# Design review: an antibody Fv against a Neobacillus DUF1797 protein

## The starting design and how it sits

The starting design is an antibody Fv lying along a largely helical face of a DUF1797 domain-containing protein from Neobacillus. All structures here are modeled and all effects on binding are predicted from them, with nothing measured.

Target sequence: MSLAYTQILFETMRYFNHTEIYSTFKEEDQTPILSVCFKNNQYEITYHKTQNIELYDKLESVLTIIHGL

Starting Fv: VH: QVQLQESGPGLVKPSETLSLTCAVSGYSIEYLAALGWIRQPPGKGLEWIGSIYPLEHTAYNPSLKSRVTISVDTSKNQFSLKLSSVTAADTAVYYCAGFNFAEERGFNWGQGTLVTVSS VL: QSVLTQPPSVSAAPGQKVTISCSGSSSNIGSYYVSWYQQLPGTAPKLLIYDNNKRASGIPDRFSGSKSGTSATLGITGLQTGDEADYYCGTGDGSKHYVFGGGTKLEIK

The predicted pose of the binder on its target:
């Protein structure tokens, strides 16, 4: 998934406030790393291995995390 | 600029499926935030039918949801509407529309196509 | 009955001004950006206003939009006969739906 498409996806999640729109980011071997959705006016990142949840207000914060994978 | 054009049969028999295609030009549909269908019965107001969002997430008007399918063909830069089990009440001008965050965040509309449901 | 309520019609003379209201709820106008669309007779709707108060490209500054609470307003000044059209507000509703107002016919006398 390109960075430009990822940004459009995250902006769509925020603009329409759609909790049903989410994306799962994976390793090359298809192992899930994390999922992103938008709810309660925040981006929610769920880490698959630990089930830890992180909350972010800003799109840029989430893009930075995804870019660092 | 994004340009949209509806195509499909203008006449559909009752109980059959209305099927329309929207061709998008000037922009890749992969980068549109929403791809929507809206209809307008003659002399009446606008009714949102449904939208498809990135990763093919769909949302449909609750009054139509059981009969509506919206899908995307990115290789053709097109998206489509199927409305099943039509009646005369489904006679309307059907518009496709696109929504882009990189530009003006509202629907850009196609020209519309009249679909008449009649025996 | 539309989810978003607009007056069915408004009228004014050339050169005057009008406002067109759009009344909704916390699940739509209260939660989402409002857009306004102009539909000239026999044509497709065209985006006038997006993000509550921003004009689309090519729209003159005599068109304006605003939002307060669960209501939105379209303002048109310096009315011209070419402004005679139907005007619709639109916005998100709930978690992923979209809704339009019932439309307002602007008549120029």
């Amino acid at each position: 998934m390109s960075l430009a498409y990822t940004q459009i996806l995250f902006e769509t999640m925020r603009y329409f406030n759609h909790t049903e729109i989410y994306s799962t980011f994976k390793e090359e071997d298809q192992t899930p790393i994390l999922s992103v959705c938008f709810k309660n006016n925040q981006y929610e990142i769920t880490y698959h291995k630990t089930q830890n949840i992180e909350l972010y207000d800003k799109l840029e914060s989430v893009l930075t995390i995804i870019h660092g994978l | 600029q994004v340009q949209l054009q509806e195509s499909g049969p203008g006449l559909v028999k009752p109980s059959e499926t209305l099927s329309l295609t929207c061709a998008v030009s000037g922009y890749s549909i992969e980068y549109l935030a929403a791809l929507g269908w809206i209809r307008q019965p003659p002399g009446k107001g606008l009714e949102w039918i449904g939208s498809i969002y990135p990763l093919e997430h769909t949302a449909y008007n609750p009054s139509l949801k059981s009969r509506v399918t919206i899908s995307v063909d990115t290789s053709k830069n097109q998206f489509s509407l199927k409305l099943s089990s039509v009646t005369a009440a489904d006679t309307a001008v059907y518009y496709c529309a696109g929504f882009n965050f990189a530009e003006e965040r509202g629907f850009n509309w196609g020209q519309g196509t009249l679909v008449t449901v009649s025996s | 009955q539309s989810v978003l309520t607009q007056p069915p019609s408004v009228s004014a003379a050339p050169g005057q001004k009008v406002t067109i209201s759009c009344s909704g709820s916390s699940s739509n106008i209260g939660s989402y950006y409002v857009s306004w669309y102009q539909q000239l007779p026999g044509t497709a709707p065209k985006l006038l206003i997006y993000d509550n108060n921003k004009r689309a490209s090519g729209i003159p500054d005599r068109f304006s939009g605003s939002k307060s609470g669960t209501s939105a307003t379209l303002g048109i000044t310096g009315l011209q006969t070419g402004d005679e059209a139907d005007y619709y507000c639109g916005t998100g509703d709930g978690s992923k739906h979209y809704v339009f107002g019932g439309g307002t016919k602007l008549e120029i006398k």

Numbering runs sequentially along each chain, without an antibody numbering scheme. Heavy-chain Y31, P54 and L55 gather around target Y5, while heavy-chain F99 and F101 and light-chain Y32 and Y33 surround target Y15. Heavy-chain Y53 spans target T12, F16, H18 and I21. Beside it, heavy-chain H57 reaches the target's E20–I21 loop, and light-chain K96 forms a salt bridge with target E20.

Each design is compared with the baseline, the highest-ranked sequence up to that point.

## The target's E20–I21 loop and the helix rim

The first edit is heavy-chain H57W, in CDR-H2, and its predicted effect is strongly positive. Histidine touches target I21 and hydrogen-bonds to the backbone of E20, whereas tryptophan lies against both residues. That bond disappears, as does one from light-chain Y32 to the target F16 backbone, so the broader ring surface probably more than repays them. W57 enters the baseline.

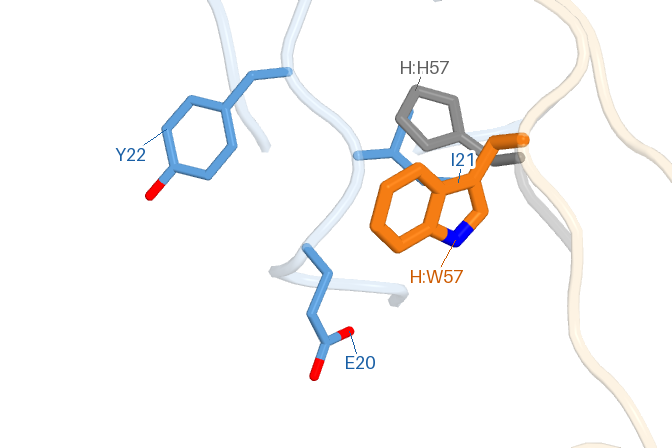
Heavy-chain H57W beside target E20, I21 and Y22, with the old side chain gray, the new one orange and target residues blue. Dashes in these pictures mark polar contacts in a single prediction; the description keeps to bonds found in a majority of the models.

With light-chain D51V, in CDR-L2, the design ranks far lower. Aspartate only grazes target Y15, valine makes no lasting contact, and heavy-chain R105 also loses its hold on Y15. A polar residue here may help position its neighbors, which would explain so large a cost at so marginal a site.

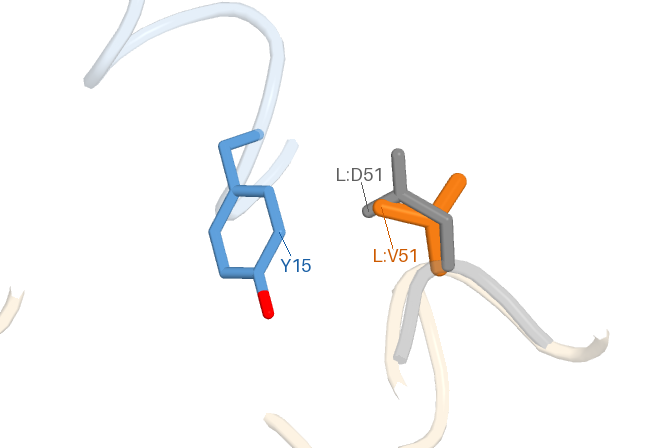
Light-chain D51V near target Y15, with the old binder laid onto the new pose.

Heavy-chain Y31W, in CDR-H1, lowers predicted affinity. Both rings cover target A4, Y5 and I8, but tryptophan lacks tyrosine's hydrogen bond to target S2. Heavy-chain P54 also parts from target Y5, and heavy-chain L55 from target S23, suggesting that the larger ring nudges CDR-H2 out of place.

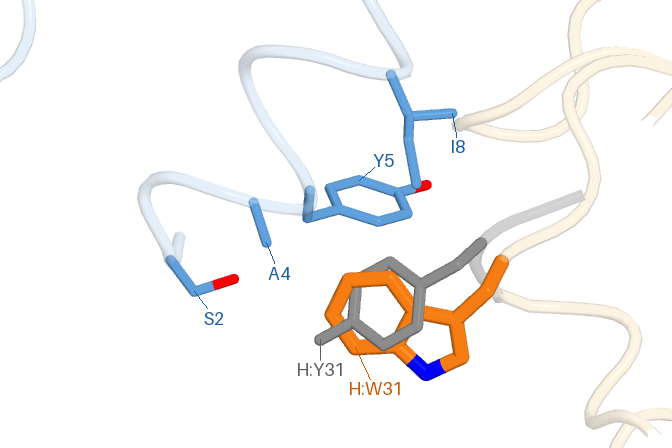
Heavy-chain Y31W with target S2, A4, Y5 and I8.

## The target's helical face

The next design combines heavy-chain Y53F and F101V with light-chain Y33L and D51N, and ranks far lower. No reliable binding pose emerges. The edits remove two rings from target Y15, along with the Y53 hydroxyl, the likely source of a hydrogen bond to target H18. These losses cannot be separated.

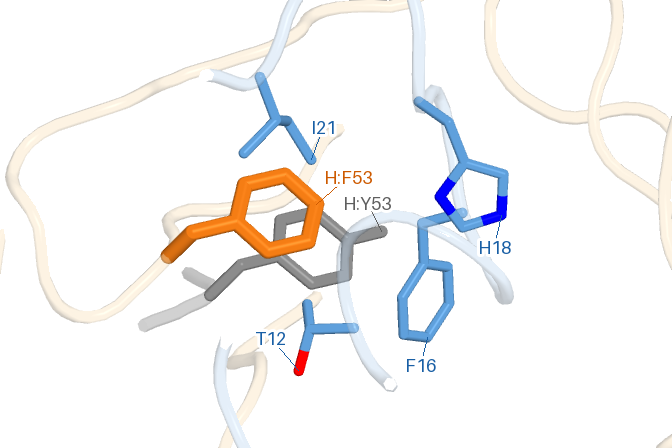
Heavy-chain Y53F with target T12, F16, H18 and I21.

For light-chain Y32W, in CDR-L1, the predicted effect is strongly negative. Tryptophan keeps tyrosine's contacts with target F16 and N17 and adds Y15, while heavy-chain L55 loses target S23. These contacts do little to explain the size of the drop.

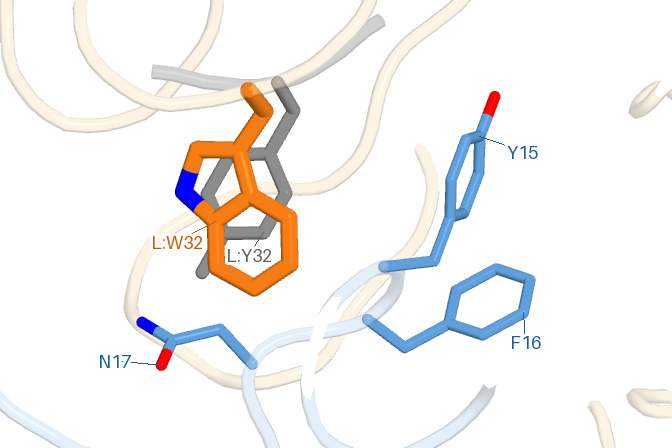
Light-chain Y32W with target Y15, F16 and N17.

Heavy-chain E30G, Y31L, Y53F and F99H together give much lower predicted affinity. The model cannot settle on a complex. E30 only brushes target Y5 in the baseline, but the other edits alter aromatic contacts along the helix, including placing a more polar ring where F99 meets target Y15 and F16. No single edit can be blamed.

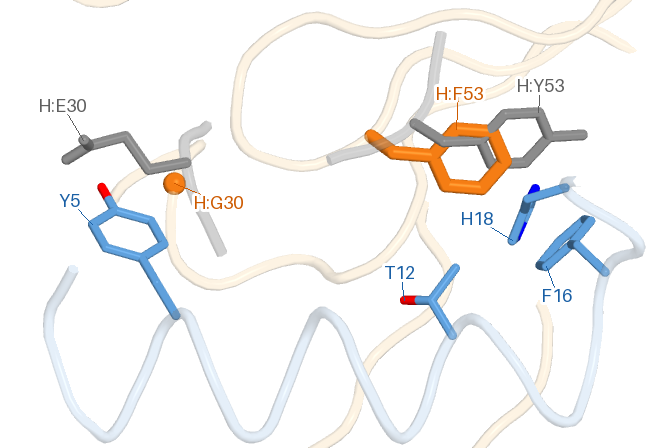
Heavy-chain Y53F and E30G with target Y5, T12, F16 and H18.

Heavy-chain A33V, in CDR-H1, ranks far lower. Alanine rests against target T12, and with valine the Fv has no dependable placement. The likely reason is that this spot has room for one methyl group but not a branched side chain.

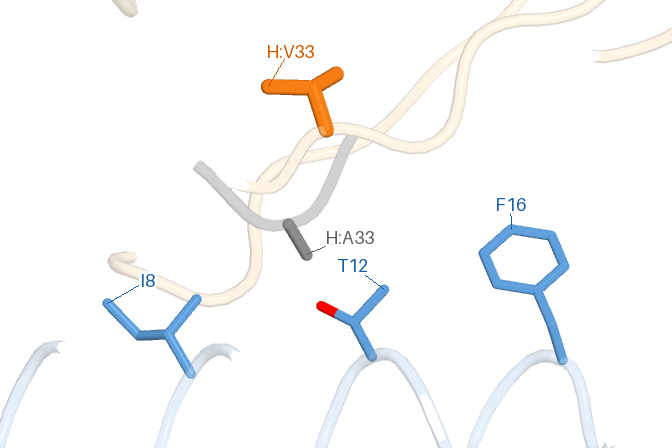
Heavy-chain A33V with target I8, T12 and F16.

The predicted effect of heavy-chain E30L, Y31F, P54E and F101Y is strongly negative, and the pose is again uncertain. P54E puts a charge where proline meets target Y5, L9 and T12, a mostly nonpolar patch. That is a plausible liability, although the other edits, including hydroxyl changes at both aromatic positions, may contribute.

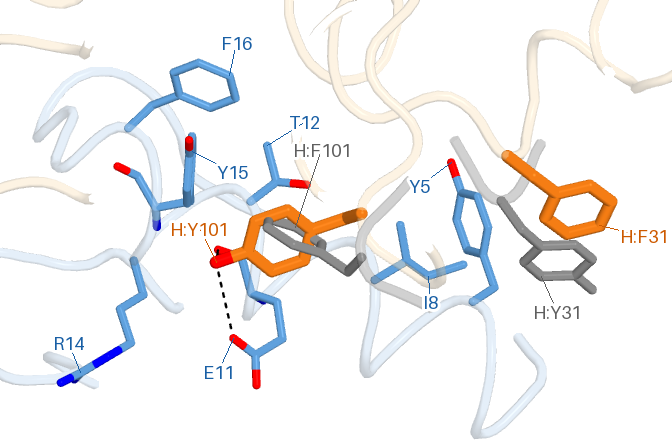
Heavy-chain F101Y and Y31F with target Y5, I8, E11, T12, R14, Y15 and F16.

A design with heavy-chain Y31N, P54F, W57N and F99L ranks far below the baseline. It yields no trustworthy complex to inspect. Three rings that touch the target are removed and a bulky one replaces the compact proline, so lost surface and crowding are both possible causes.

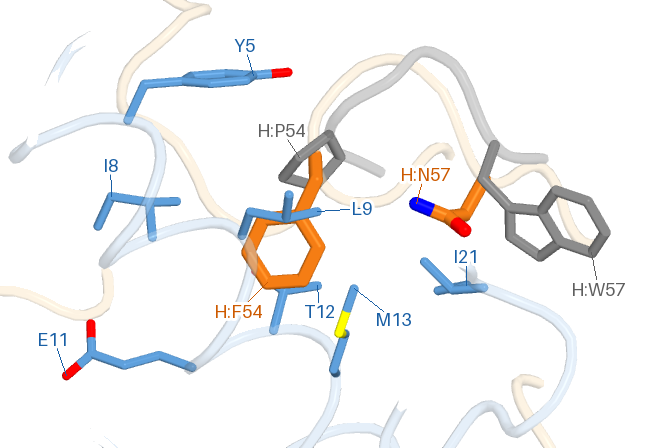
Heavy-chain P54F and W57N with target Y5, I8, L9, E11, T12, M13 and I21, the variant laid onto the earlier design's pose.

## CDR-H2 and the neighboring loops

Heavy-chain W57Y gives higher predicted affinity. Tyrosine gives up tryptophan's contact with target E20, keeps I21 and hydrogen-bonds to the backbone of target Y22. Heavy-chain Y53 also gains target T19, and light-chain Y32 bonds to target N17. Tyrosine seems to suit this loop by pairing an aromatic face with a hydroxyl that reaches farther than histidine's polar atoms. Y57 is carried forward.

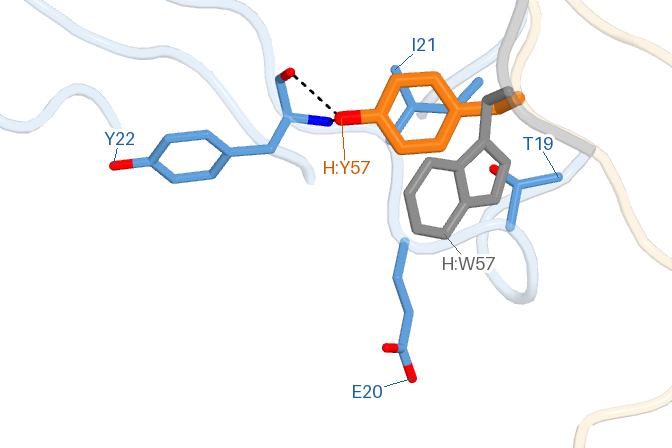
Heavy-chain W57Y with target T19, E20, I21 and Y22.

Combining heavy-chain A33L, A34L and Y53M with light-chain Y33F makes predicted affinity much lower. How this Fv would dock is unresolved. The two alanines sit near target T12 and F16, where leucines may not fit, echoing heavy-chain A33V. Losing the Y53 ring or the light-chain Y33 hydroxyl could also matter.

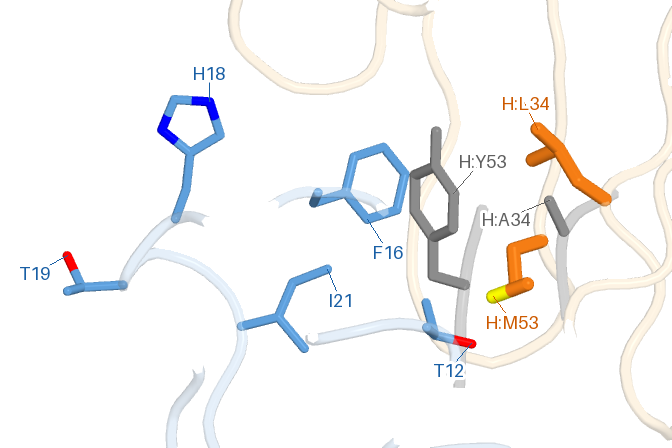
Heavy-chain Y53M and A34L with target T12, F16, H18, T19 and I21.

Heavy-chain P54V with light-chain D51Q, G92D and H97T ranks higher. Valine retains proline's contacts with target Y5, L9 and T12, adds I8, and hydrogen-bonds to Y5 through its backbone. Meanwhile, heavy-chain L55 loses its own Y5 bond and its L9 contact, and heavy-chain Y31 leaves Y5. Heavy-chain Y53 gains target I21, and heavy-chain Y57 now bonds to target S23.

In the light chain, D92 and Y32 pick up target H18, while T97 only skims it and lacks histidine's backbone bond. Q51 stays at the fringe of target Y15. This design alone cannot apportion the gain, and all four edits join the baseline.

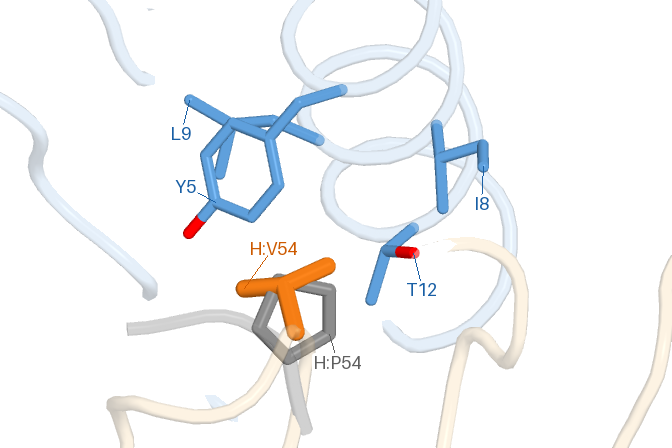
Heavy-chain P54V with target Y5, I8, L9 and T12.

## Around target Y15 and Y5

The predicted effect is negative for heavy-chain Y31N and F101Y with light-chain Y32W and Y33R. Heavy-chain Y101 gains hydrogen bonds to target T12, light-chain R33 gains them to target Y15, and light-chain W32 adds target N17. However, heavy-chain N31 scarcely reaches target A4 and I8, and heavy-chain Y53 loses target I21. The new polar contacts apparently fail to offset the lost packing, though no edit is isolated.

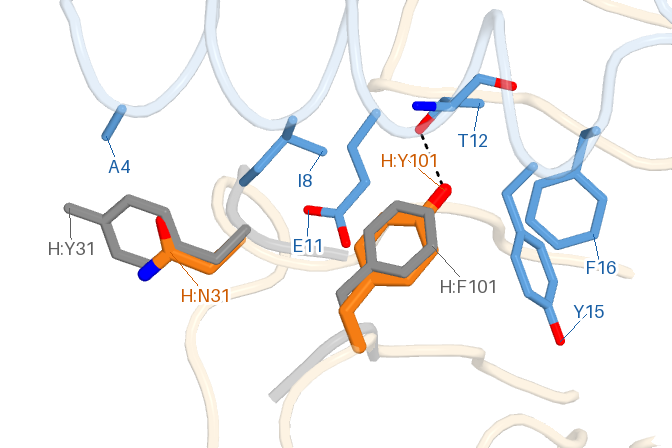
Heavy-chain F101Y and Y31N with target A4, I8, E11, T12, Y15 and F16.

Heavy-chain F99W, in CDR-H3, sends predicted affinity much lower. Either ring contacts target Y15 and F16, but with tryptophan, heavy-chain Y53 loses target I21, Y57 its bond to target S23, and R105 its backbone bond to target Y15. The extra bulk probably shifts the wider interface.

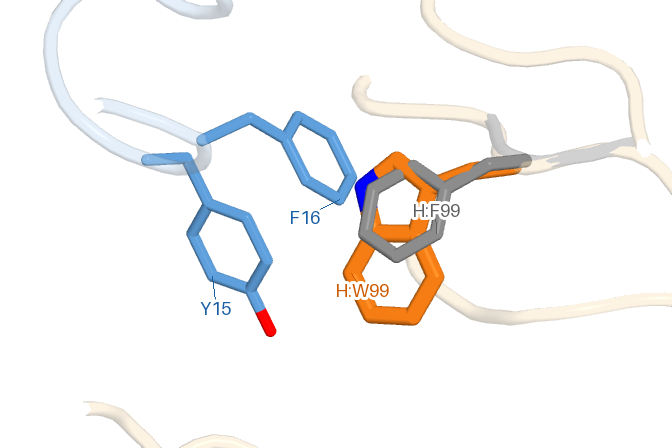
Heavy-chain F99W with target Y15 and F16.

The reversion heavy-chain V54P ranks far lower. Proline keeps target L9 and T12 but loses I8 and Y5, including the backbone hydrogen bond. Heavy-chain L55 recovers its Y5 bond and touches target L9 and S23, while heavy-chain Y57 loses its S23 bond. This isolates valine as important in the current baseline, plausibly because it offers a branched nonpolar side chain and the backbone NH that proline lacks.

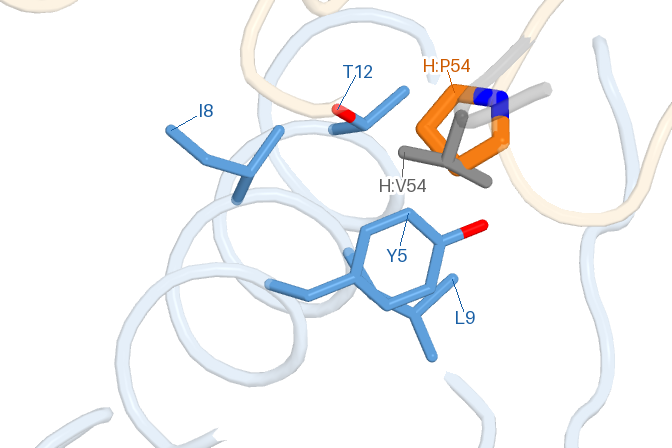
Heavy-chain V54P with target Y5, I8, L9 and T12.

Heavy-chain F99Y has a strongly negative predicted effect. Tyrosine preserves the contacts with target Y15 and F16 and even adds a hydrogen bond to Y15, so the contacts do not explain the result. Taken with F99W, it suggests a snug site that tolerates little added size or polarity.

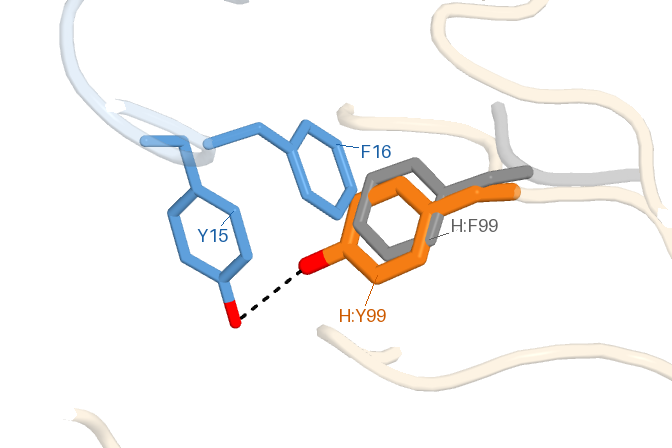
Heavy-chain F99Y with target Y15 and F16.

With heavy-chain Y57H, F101L and F107W plus light-chain Q51D, predicted affinity is lower. Heavy-chain H57 keeps target I21 but not the S23 bond, and L101 keeps target E11 and Y15 but not T12. Heavy-chain position 107 stays clear of the target, and light-chain position 51 remains peripheral.

Elsewhere, heavy-chain Y31 loses target A4 and R105 its Y15 bond. New contacts from heavy-chain A33 to target T12, and from light-chain D92 and T97 to target F16 and H18, apparently do not compensate. The cost cannot be pinned on one edit.

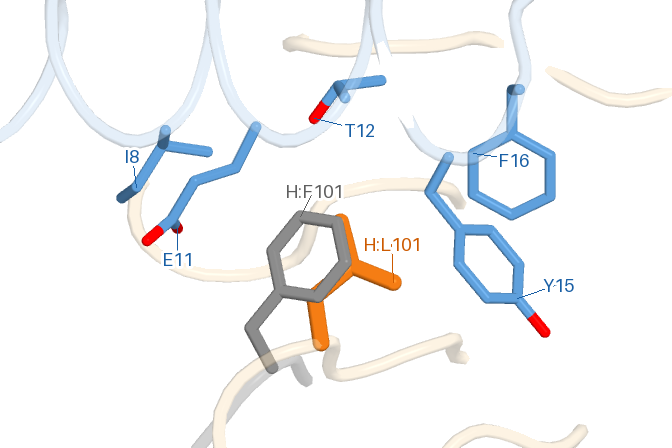
Heavy-chain F101L with target I8, E11, T12, Y15 and F16.

## The interface as a whole

The best design carries heavy-chain P54V and H57Y with light-chain D51Q, G92D and H97T. It ranks far higher than the start, and its interface is modeled with confidence.

Its sequence: VH: QVQLQESGPGLVKPSETLSLTCAVSGYSIEYLAALGWIRQPPGKGLEWIGSIYVLEYTAYNPSLKSRVTISVDTSKNQFSLKLSSVTAADTAVYYCAGFNFAEERGFNWGQGTLVTVSS VL: QSVLTQPPSVSAAPGQKVTISCSGSSSNIGSYYVSWYQQLPGTAPKLLIYQNNKRASGIPDRFSGSKSGTSATLGITGLQTGDEADYYCGTDDGSKTYVFGGGTKLEIK

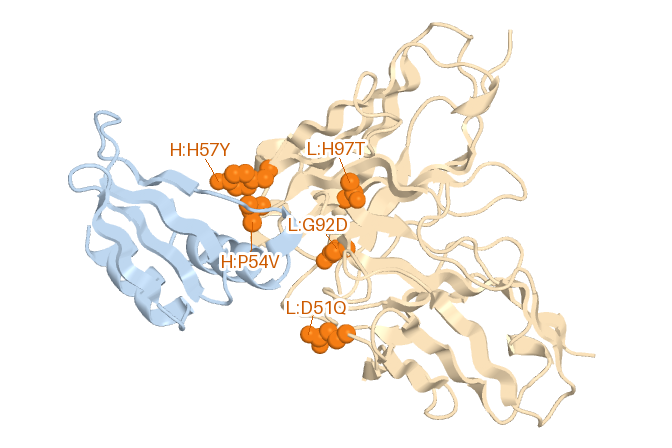
The whole final complex, with the target pale blue, the binder pale orange and side chains that differ from the start as orange spheres.

The predictions favor close nonpolar packing along the target helix, with hydrogen bonds at either end. On the heavy chain, they favor valine at 54 against target Y5, I8, L9 and T12, tyrosine at 57 between target I21 and S23, and phenylalanine at 99 against target Y15 and F16. Tyrosine is preferred to tryptophan at heavy-chain 31 and light-chain 32, and alanine to valine at heavy-chain 33.

Heavy-chain A34, Y53, F101 and R105, light-chain Y33, and the light-chain K96 salt bridge to target E20 also carry the modeled interface, though none is tested alone. Light-chain D92 meets target H18, but its separate value is unknown.

The predictions argue against valine in place of a polar residue at light-chain 51, proline at heavy-chain 54, and extra bulk at heavy-chain 31, 33 and 99 or light-chain 32. Around target Y15 and F16, they favor preserving the existing aromatic fit over adding hydrogen bonds.